# Minibinder design against a Harpellales flavodoxin-like domain-containing protein

Target sequence: MTKPTVIVAYYSTYGHIKQLAHKVVEGLNSAGNVNVKLYQIKETLSNEVLAKMHAPPQDTSVPFLTPEILGEADAFLLGMPTRYGSMPAQVKAFWDSTGGLWHDGKLVGKMGGMFFSTASQSGGQETTALVSLTNFVHHGIIYVPLGFTHNNLFDLTEVIGGSAYGAGTVAAGDGSRQPSAKELEVAVHQGKSFAAIVAKYHN

Starting binder sequence: GDIELTEEEREELLEKMREYHGEEFDRELSAVADSDSGSGYLYAYDMVEEFAFYHYGEDISDERFNAILLVFFDAAEELAEERS

In silico complex, binder last:
């Protein structure tokens, strides 16, 4: 029996989403029931611009996602920071490049989910998911929510990112807050939960 | 490859960005010059992108868009140095 392939793909300017992505990969691998591949969405900013923004240079150790790669996978989890309650230009550009996949129906019936970062609480971890769902719908992708399936999502004792739409982190306005232990636990849980659903669907 | 701009071309782009955004341009230039926050740089990115799409179209090349961003960020660095 061939295990389904799950892609984790992310775009990250200051590294918060990259940290979540690695924890999602950890969760996806935990039961050994899916094959996991990690990709990044192509950065459109030059390393010189990134340096001016005090952002890390492009990570050369993680391969770039292409439409062809996405079309070969059974499922994916897409991580992104939010930009005014919506997706960053780099993620939008990736979706814009999927016209051939749309034409050929290559994503119909594949499973997809999302995870996020914002500067502040209520800064768009739900609205970005809602806006991004238009791409899923137009491609015929089966959306897999996180749901309220981890106790940390109910925590009122500290700042906690994430929602029923996916794992998340709150990075503060200056990006100085790193993902908390509780936020990372939800990311691991999302990976584990997603793998279980994907494996069941492909059984 | 990167696009290389002359000083005249850089000054023209700054003038056009200021014309397009009005007082917002000067506020954001100052904010970036004074800022060490990630959100300040991302807002400036959005402001420059809006101008770039208006002036060059949404099919603007990455190379040209990065050049325009550098024009803005270099101007902010110059302002920061003047204030130090």
């Amino acid at each position: 029996m061939t295990k389904p392939t799950v892609i984790v793909a992310y775009y990250s300017t200051y590294g918060h989403i990259k940290q979540l992505a690695h924890k999602v990969v950890e969760g996806l691998n935990s039961a050994g029931n899916v094959n996991v591949k990690l990709y990044q969405i192509k950065e459109t900013l030059s390393n010189e611009v990134l340096a001016k923004m005090h952002a890390p240079p492009q990570d050369t150790s993680v391969p770039f996602l292409t439409p062809e790669i996405l079309g070969e996978a059974d499922a994916f989890l897409l991580g992104m920071p939010t930009r005014y309650g919506s997706m960053p230009a780099q993620v939008k550009a990736f979706w814009d490049s999927t016209g051939g996949l749309w034409h050929d129906g290559k994503l119909v019936g594949k499973m997809g989910g999302m995870f996020f970062s914002t500067a502040s609480q209520s800064g768009g971890q739900e609205t970005t998911a809602l806006v991004s769902l238009t791409n899923f719908v137009h491609h015929g992708i089966i959306y897999v929510p996180l749901g309220f399936t981890h106790n940390n999502l109910f925590d009122l004792t500290e700042v906690i990112g994430g929602s029923a739409y996916g794992a998340g982190t709150v990075a503060a306005g200056d990006g100085s807050r790193q993902p908390s232990a509780k936020e990372l636990e939800v990311a691991v849980h999302q990976g584990k939960s997603f793998a279980a659903i994907v494996a069941k669907y492909h059984n | 490859g990167d696009i290389e701009l002359t000083e005249e071309e850089r000054e023209e782009l700054l003038e056009k960005m200021r014309e397009y955004h009005g007082e917002e341009f000067d506020r954001e230039l100052s904010a970036v010059a004074d800022s060490d926050s990630g959100s300040g740089y991302l807002y400036a990115y959005d402001m420059v992108e809006e101008f770039a799409f208006y002036h060059y179209g949404e099919d603007i090349s990455d190379e040209r868009f990065n050049a325009i961003l550098l024009v803005f960020f270099d101007a902010a660095e110059e302002l920061a140095e003047e204030r130090s």

All structures and binding effects described here come from prediction, not laboratory measurement.

## The binder's helices 3 and 4

Design 1. What do the binder replacements Tyr41Asn, Asp46Gln and Asp62Ala do together? Tyr41 contacts target Met53 and hydrogen-bonds to His54, Asp46 forms a salt bridge with target Arg83, and Asp62 touches target Thr44.

Result: The calculation strongly disfavors them and finds no reliable binding arrangement. Losing the ring or either charge could be responsible. The starting binder remains the template, the best design so far and the basis for the next.

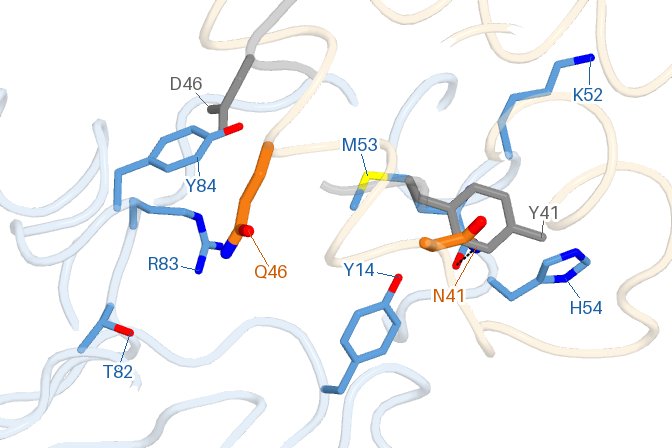
Tyr41Asn and Asp46Gln near target Met53, His54, Arg83 and Tyr84, with old side chains gray, new ones orange and target residues blue. Here and below, any dashes link polar atoms that lie close in one sampled model; a bond that most other predictions lack is treated as absent in the text.

Design 2. How does Leu42Arg fare with Phe73Tyr? Leu42 lies against target Tyr14 and Arg83, hydrogen-bonding to Arg83 through its backbone, while Phe73 rests on target Lys52 and Met53.

Result: It ranks worse. Tyr73 keeps the ring's contacts, but Arg42 trades leucine's for a hydrogen bond to the target's Gly173 backbone, and binder Tyr41 loses its bond to target His54. Lost packing at 42 is a plausible cause.

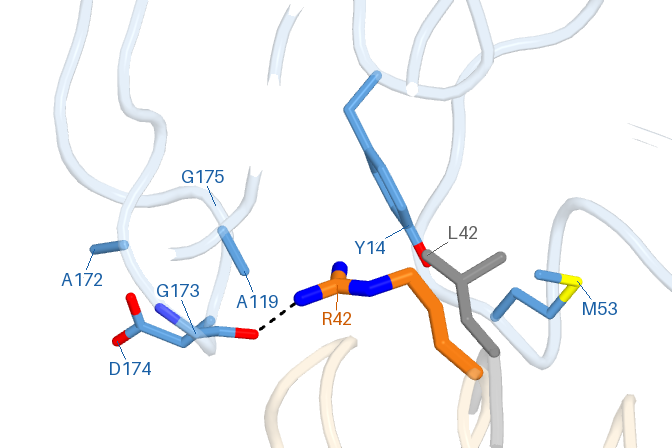
Leu42Arg near target Tyr14, Met53 and Gly173.

Design 3. What follows from Asn66Ser? Asn66 hydrogen-bonds to the target backbone at Thr44 and Ser46 and nestles against Leu45 and Val49.

Result: Predicted affinity decreases sharply, and the binder cannot be placed with confidence. Serine is probably too short to bridge the backbone groups that the amide reaches.

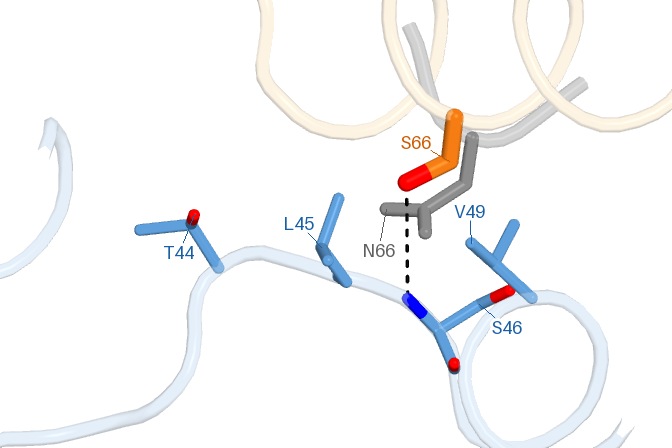
Asn66Ser beside target Thr44, Leu45, Ser46 and Val49.

Design 4. What does Leu42Ala do at the contact with target Tyr14 and Arg83?

Result: The design is inferior by the score. Ala42 makes no lasting target contact, suggesting that leucine's nonpolar bulk is needed to fill this space.

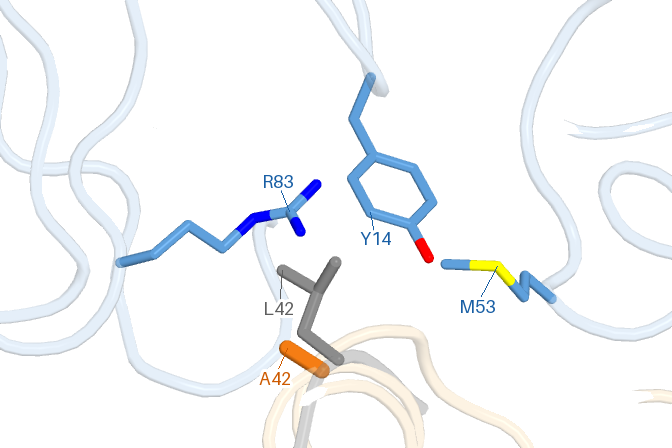
Leu42Ala near target Tyr14, Met53 and Arg83.

## Around the target's Tyr84 and Tyr14

Design 5. How do Lys16Glu and Tyr43Asp combine? Lys16, in helix 1, has no stable target contact, while Tyr43 leans on target Tyr84.

Result: The calculation favors the pair, and this becomes the template. Glu16 stays off the interface, Asp43 only grazes target Tyr84, and binder Tyr45 loses contact with target Arg83. These contacts do not explain the gain. Added negative charge near Arg83 might help, but neither replacement is tested alone.

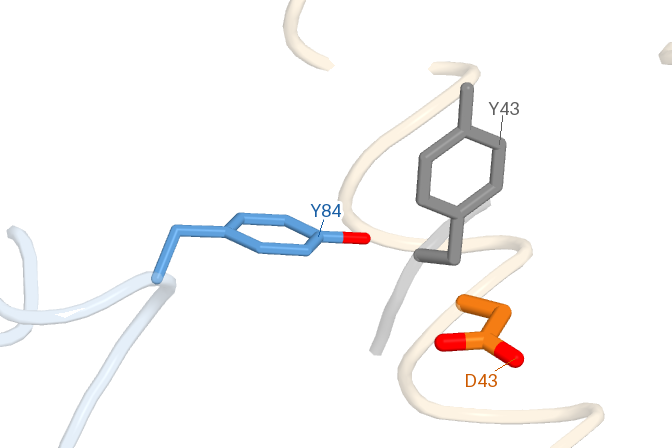
Tyr43Asp beside target Tyr84.

Design 6. What happens when Gly38Lys accompanies Leu42Ala? Gly38 now just brushes target Gly173 and Asp174, and Leu42 still meets target Tyr14 and Arg83.

Result: Predicted affinity decreases. Lys38 reaches target Tyr14, but Ala42 again loses its contacts. Leu42Ala alone was already unfavorable, so lysine's own effect is unclear.

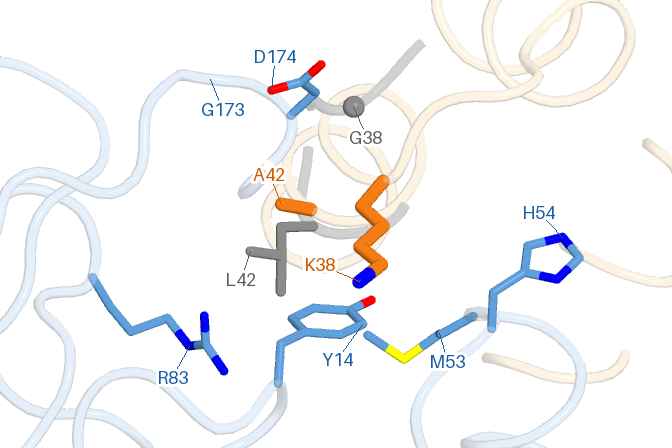
Gly38Lys and Leu42Ala near target Tyr14, Arg83, Gly173 and Asp174.

## Helix 4 and the target's Lys52

Design 7. What is the effect of Asp2Val with Glu77Asn? Asp2 makes no consistent target contact, whereas Glu77 forms a salt bridge with target Lys52.

Result: The design ranks worse. Val2 stays clear of the target, and the shorter, neutral Asn77 hardly reaches Lys52. The missing charge pair is the likelier cause.

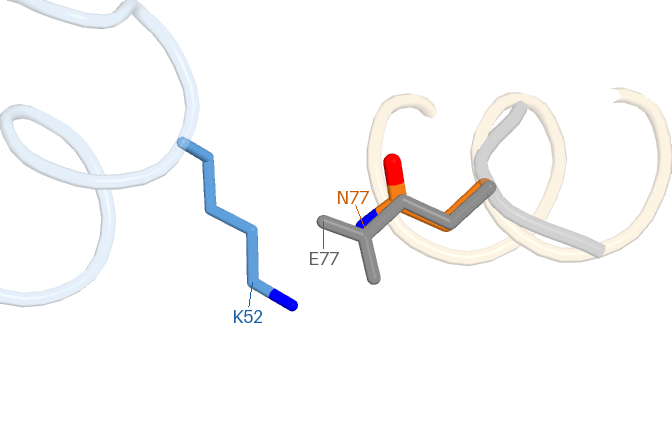
Glu77Asn beside target Lys52.

Design 8. How does the binder respond to Asp62Gln and Phe73Val? Asp62 touches target Thr44, and Phe73 covers target Lys52 and Met53.

Result: It is far inferior by the score, with no dependable docked structure. Valine probably cannot cover the same surface as the ring, though Gln62 may also contribute.

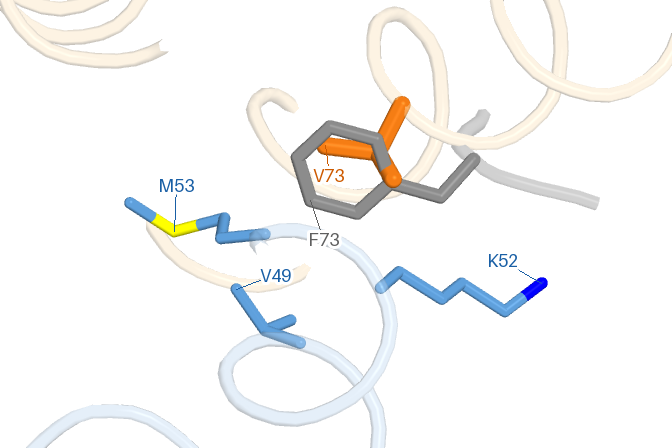
Phe73Val near target Val49, Lys52 and Met53.

Design 9. What comes of Gly38Leu, Asn66Gln and Glu77Lys? Gly38 skims target Gly173 and Asp174, Asn66 bonds to the target backbone at Thr44 and Ser46, and Glu77 pairs with target Lys52.

Result: The calculation heavily disfavors the combination and leaves its placement uncertain. Glutamine may push the amide out of register, and Lys77 would face a like charge, but the three effects cannot be separated.

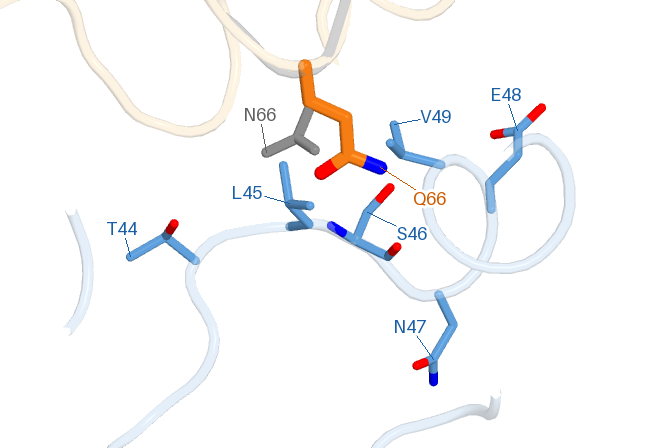
Asn66Gln near target Thr44, Leu45, Ser46 and Val49, with the variant overlaid on the earlier design's pose.

## The Gly173 loop and the ends of helix 4

Design 10. What does Ser39Lys change? Ser39 touches target Gly173, and their backbones share a hydrogen bond.

Result: Predicted affinity is essentially unchanged, and the template is kept. Lys39 preserves both interactions, presumably because the backbone supplies the bond, and binder Ser37 gains contact with target Asp174.

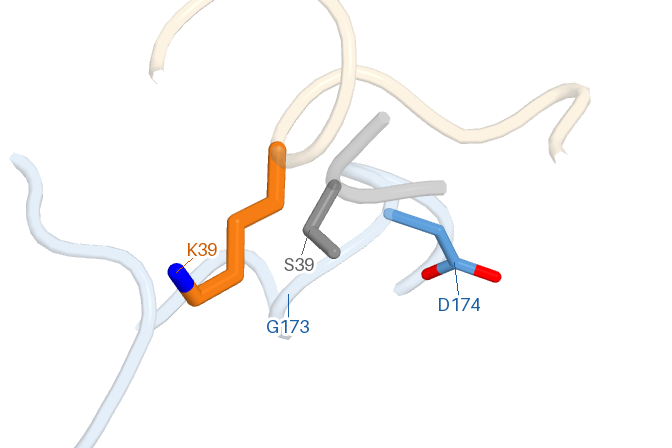
Ser39Lys beside target Gly173 and Asp174.

Design 11. What about Asp62Lys with Glu77Lys, changing the acids that meet target Thr44 and Lys52, respectively?

Result: The design ranks far worse, and no trustworthy complex emerges. Repulsion between Lys77 and target Lys52 is a reasonable explanation, although position 62 could share the blame.

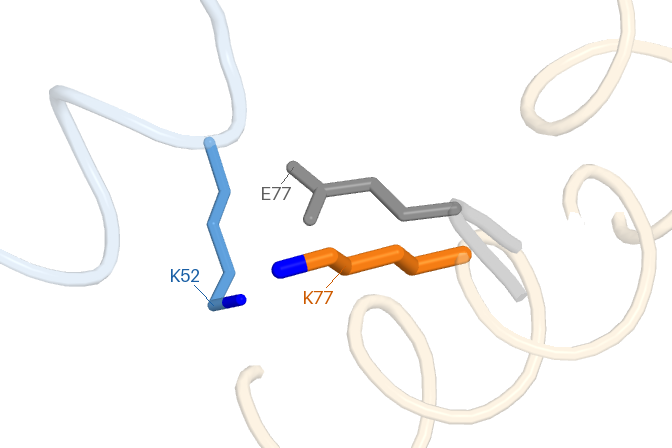
Glu77Lys beside target Lys52.

Design 12. How does Gly38Pro fare at the start of helix 3, where glycine lightly touches target Gly173 and Asp174?

Result: Predicted affinity increases, making this the new template. Pro38 fits against target Tyr14, Asp174 and Gly175. Binder Asp36 gains a hydrogen bond to target His54, and binder Ser39 gains one to the target's Gly173 backbone. Proline suits a helix's first turn, and probably stiffens it while adding packing surface.

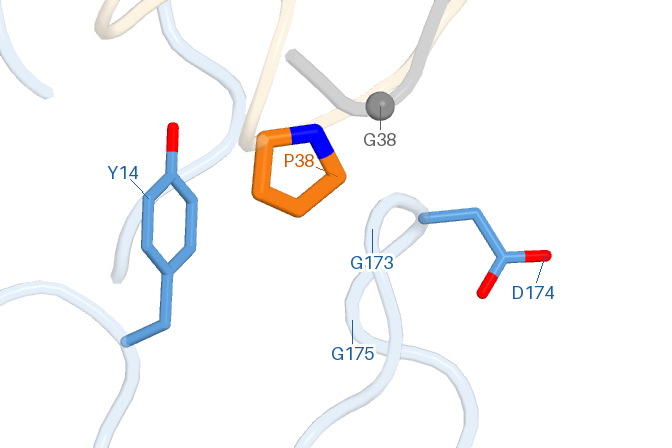
Gly38Pro near target Tyr14, Gly173, Asp174 and Gly175, with the old binder overlaid on the new pose.

## The binder's periphery

Design 13. Does His55Lys matter, given that His55 has no persistent contact with the target?

Result: It ranks about level and is not carried forward. Lys55 also stays off the target, which probably explains the tie.

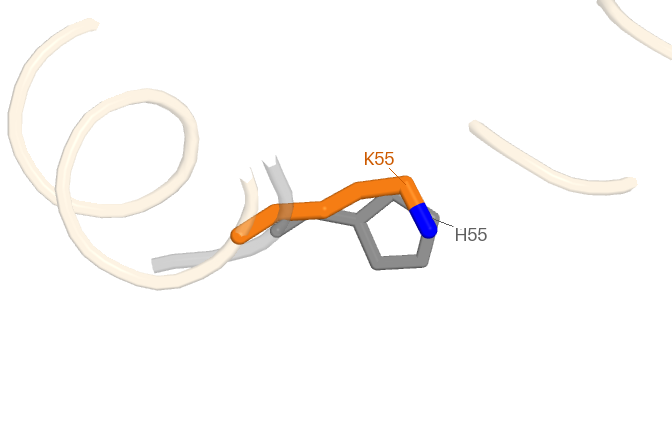
His55Lys, with no target residue close enough to draw.

Design 14. What do Asp2Glu, Phe53His and Phe65Leu do together? In this template Asp2 lies near the like charge of target Glu48, and neither phenylalanine has a regular target contact.

Result: The design is superior by the score and becomes the template. None of the new residues steadily touches the target, but the close pairing of like charges disappears and binder Tyr45 gains a hydrogen bond to target Gln90. Less repulsion or subtle helix repacking could be the reason, and no single replacement can be credited.

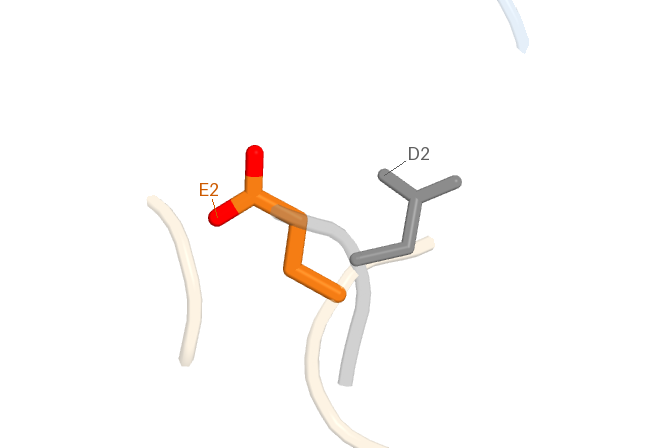
Asp2Glu, with no target residue close enough to draw.

## Along the target's Lys52, Met53 and His54

Design 15. What does Phe73Ile do where the ring lies across target Lys52 and Met53?

Result: Predicted affinity decreases greatly. Ile73 keeps Lys52 but loses Met53. Binder Tyr41 switches its hydrogen bond from target His54 to the Lys52 backbone, and binder Ser37 and Tyr45 lose theirs to target Gly173 and Gln90. The smaller, branched side chain seems to unsettle the wider interface.

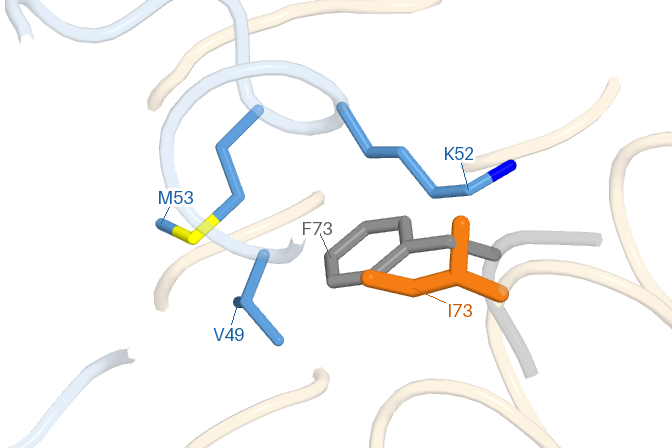
Phe73Ile near target Val49, Lys52 and Met53.

Design 16. How does Phe73Tyr alone fare on the same Lys52 and Met53 surface of the target?

Result: The calculation finds little difference, so Phe73 stays. Tyr73 retains both contacts and adds target Val49, while binder Ser37 trades its bond to target Gly173 for contact with Asp174. An aromatic ring appears to be what matters. This also points to Leu42Arg as the liability in design 2, although the template differs.

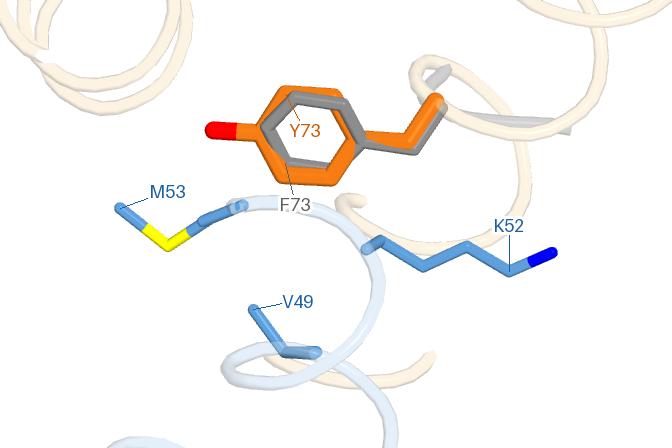
Phe73Tyr near target Val49, Lys52 and Met53.

Design 17. What follows from Asp36Ile with Asp62Ile? Asp36 hydrogen-bonds to target His54, and Asp62 touches target Thr44.

Result: The calculation disfavors the pair. Ile62 still touches Thr44, but Ile36, whose side chain cannot hydrogen-bond, loses His54. That is the more evident cause, though it is not isolated.

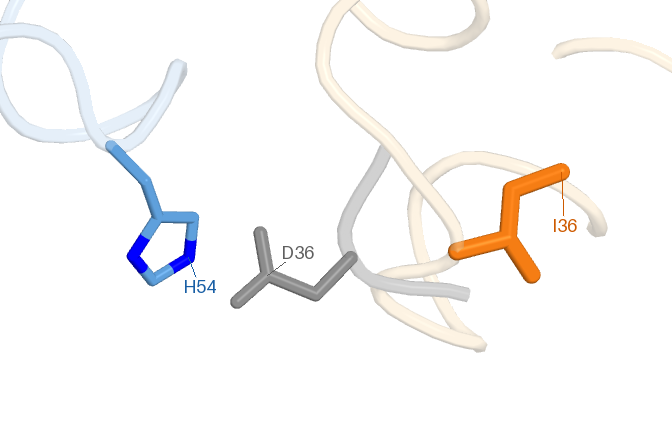
Asp36Ile near target His54.

## The whole interface

Design 14 is the best overall, ranking far better than the start with a confidently predicted interface. It carries Asp2Glu, Lys16Glu, Gly38Pro, Tyr43Asp, Phe53His and Phe65Leu.

Final binder sequence: GEIELTEEEREELLEEMREYHGEEFDRELSAVADSDSPSGYLDAYDMVEEFAHYHYGEDISDERLNAILLVFFDAAEELAEERS

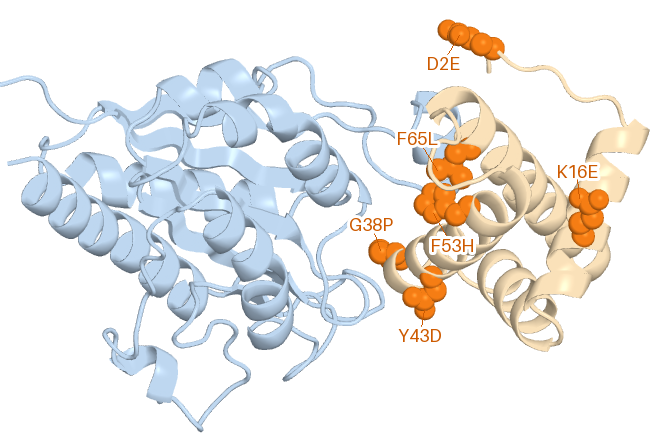
The final complex, with the target pale blue, the binder pale orange and side chains that differ from the start shown as orange spheres.

On helix 4, the predictions favor Asn66 bonding to the target backbone at Thr44 and Ser46, and an aromatic ring at 73 over target Lys52 and Met53. On helix 3, they favor Pro38 and the nonpolar Leu42 beside target Tyr14, while position 39 accepts serine or lysine.

The evidence for other positions comes from combined replacements or modelled contacts alone. In the final model, binder Asp43 and Asp46 pair with target Arg83, Asp74 and Glu77 pair with target Lys52, Asp36 and Tyr41 bond to target His54, and Leu69 and Leu70 cover target Val49.

The predictions argue against shortening Leu42 or Asn66 and against removing the ring at 73. More tentatively, they disfavor arginine at 42, a neutral or positive residue at 77, and losing the acids at 36 and 62.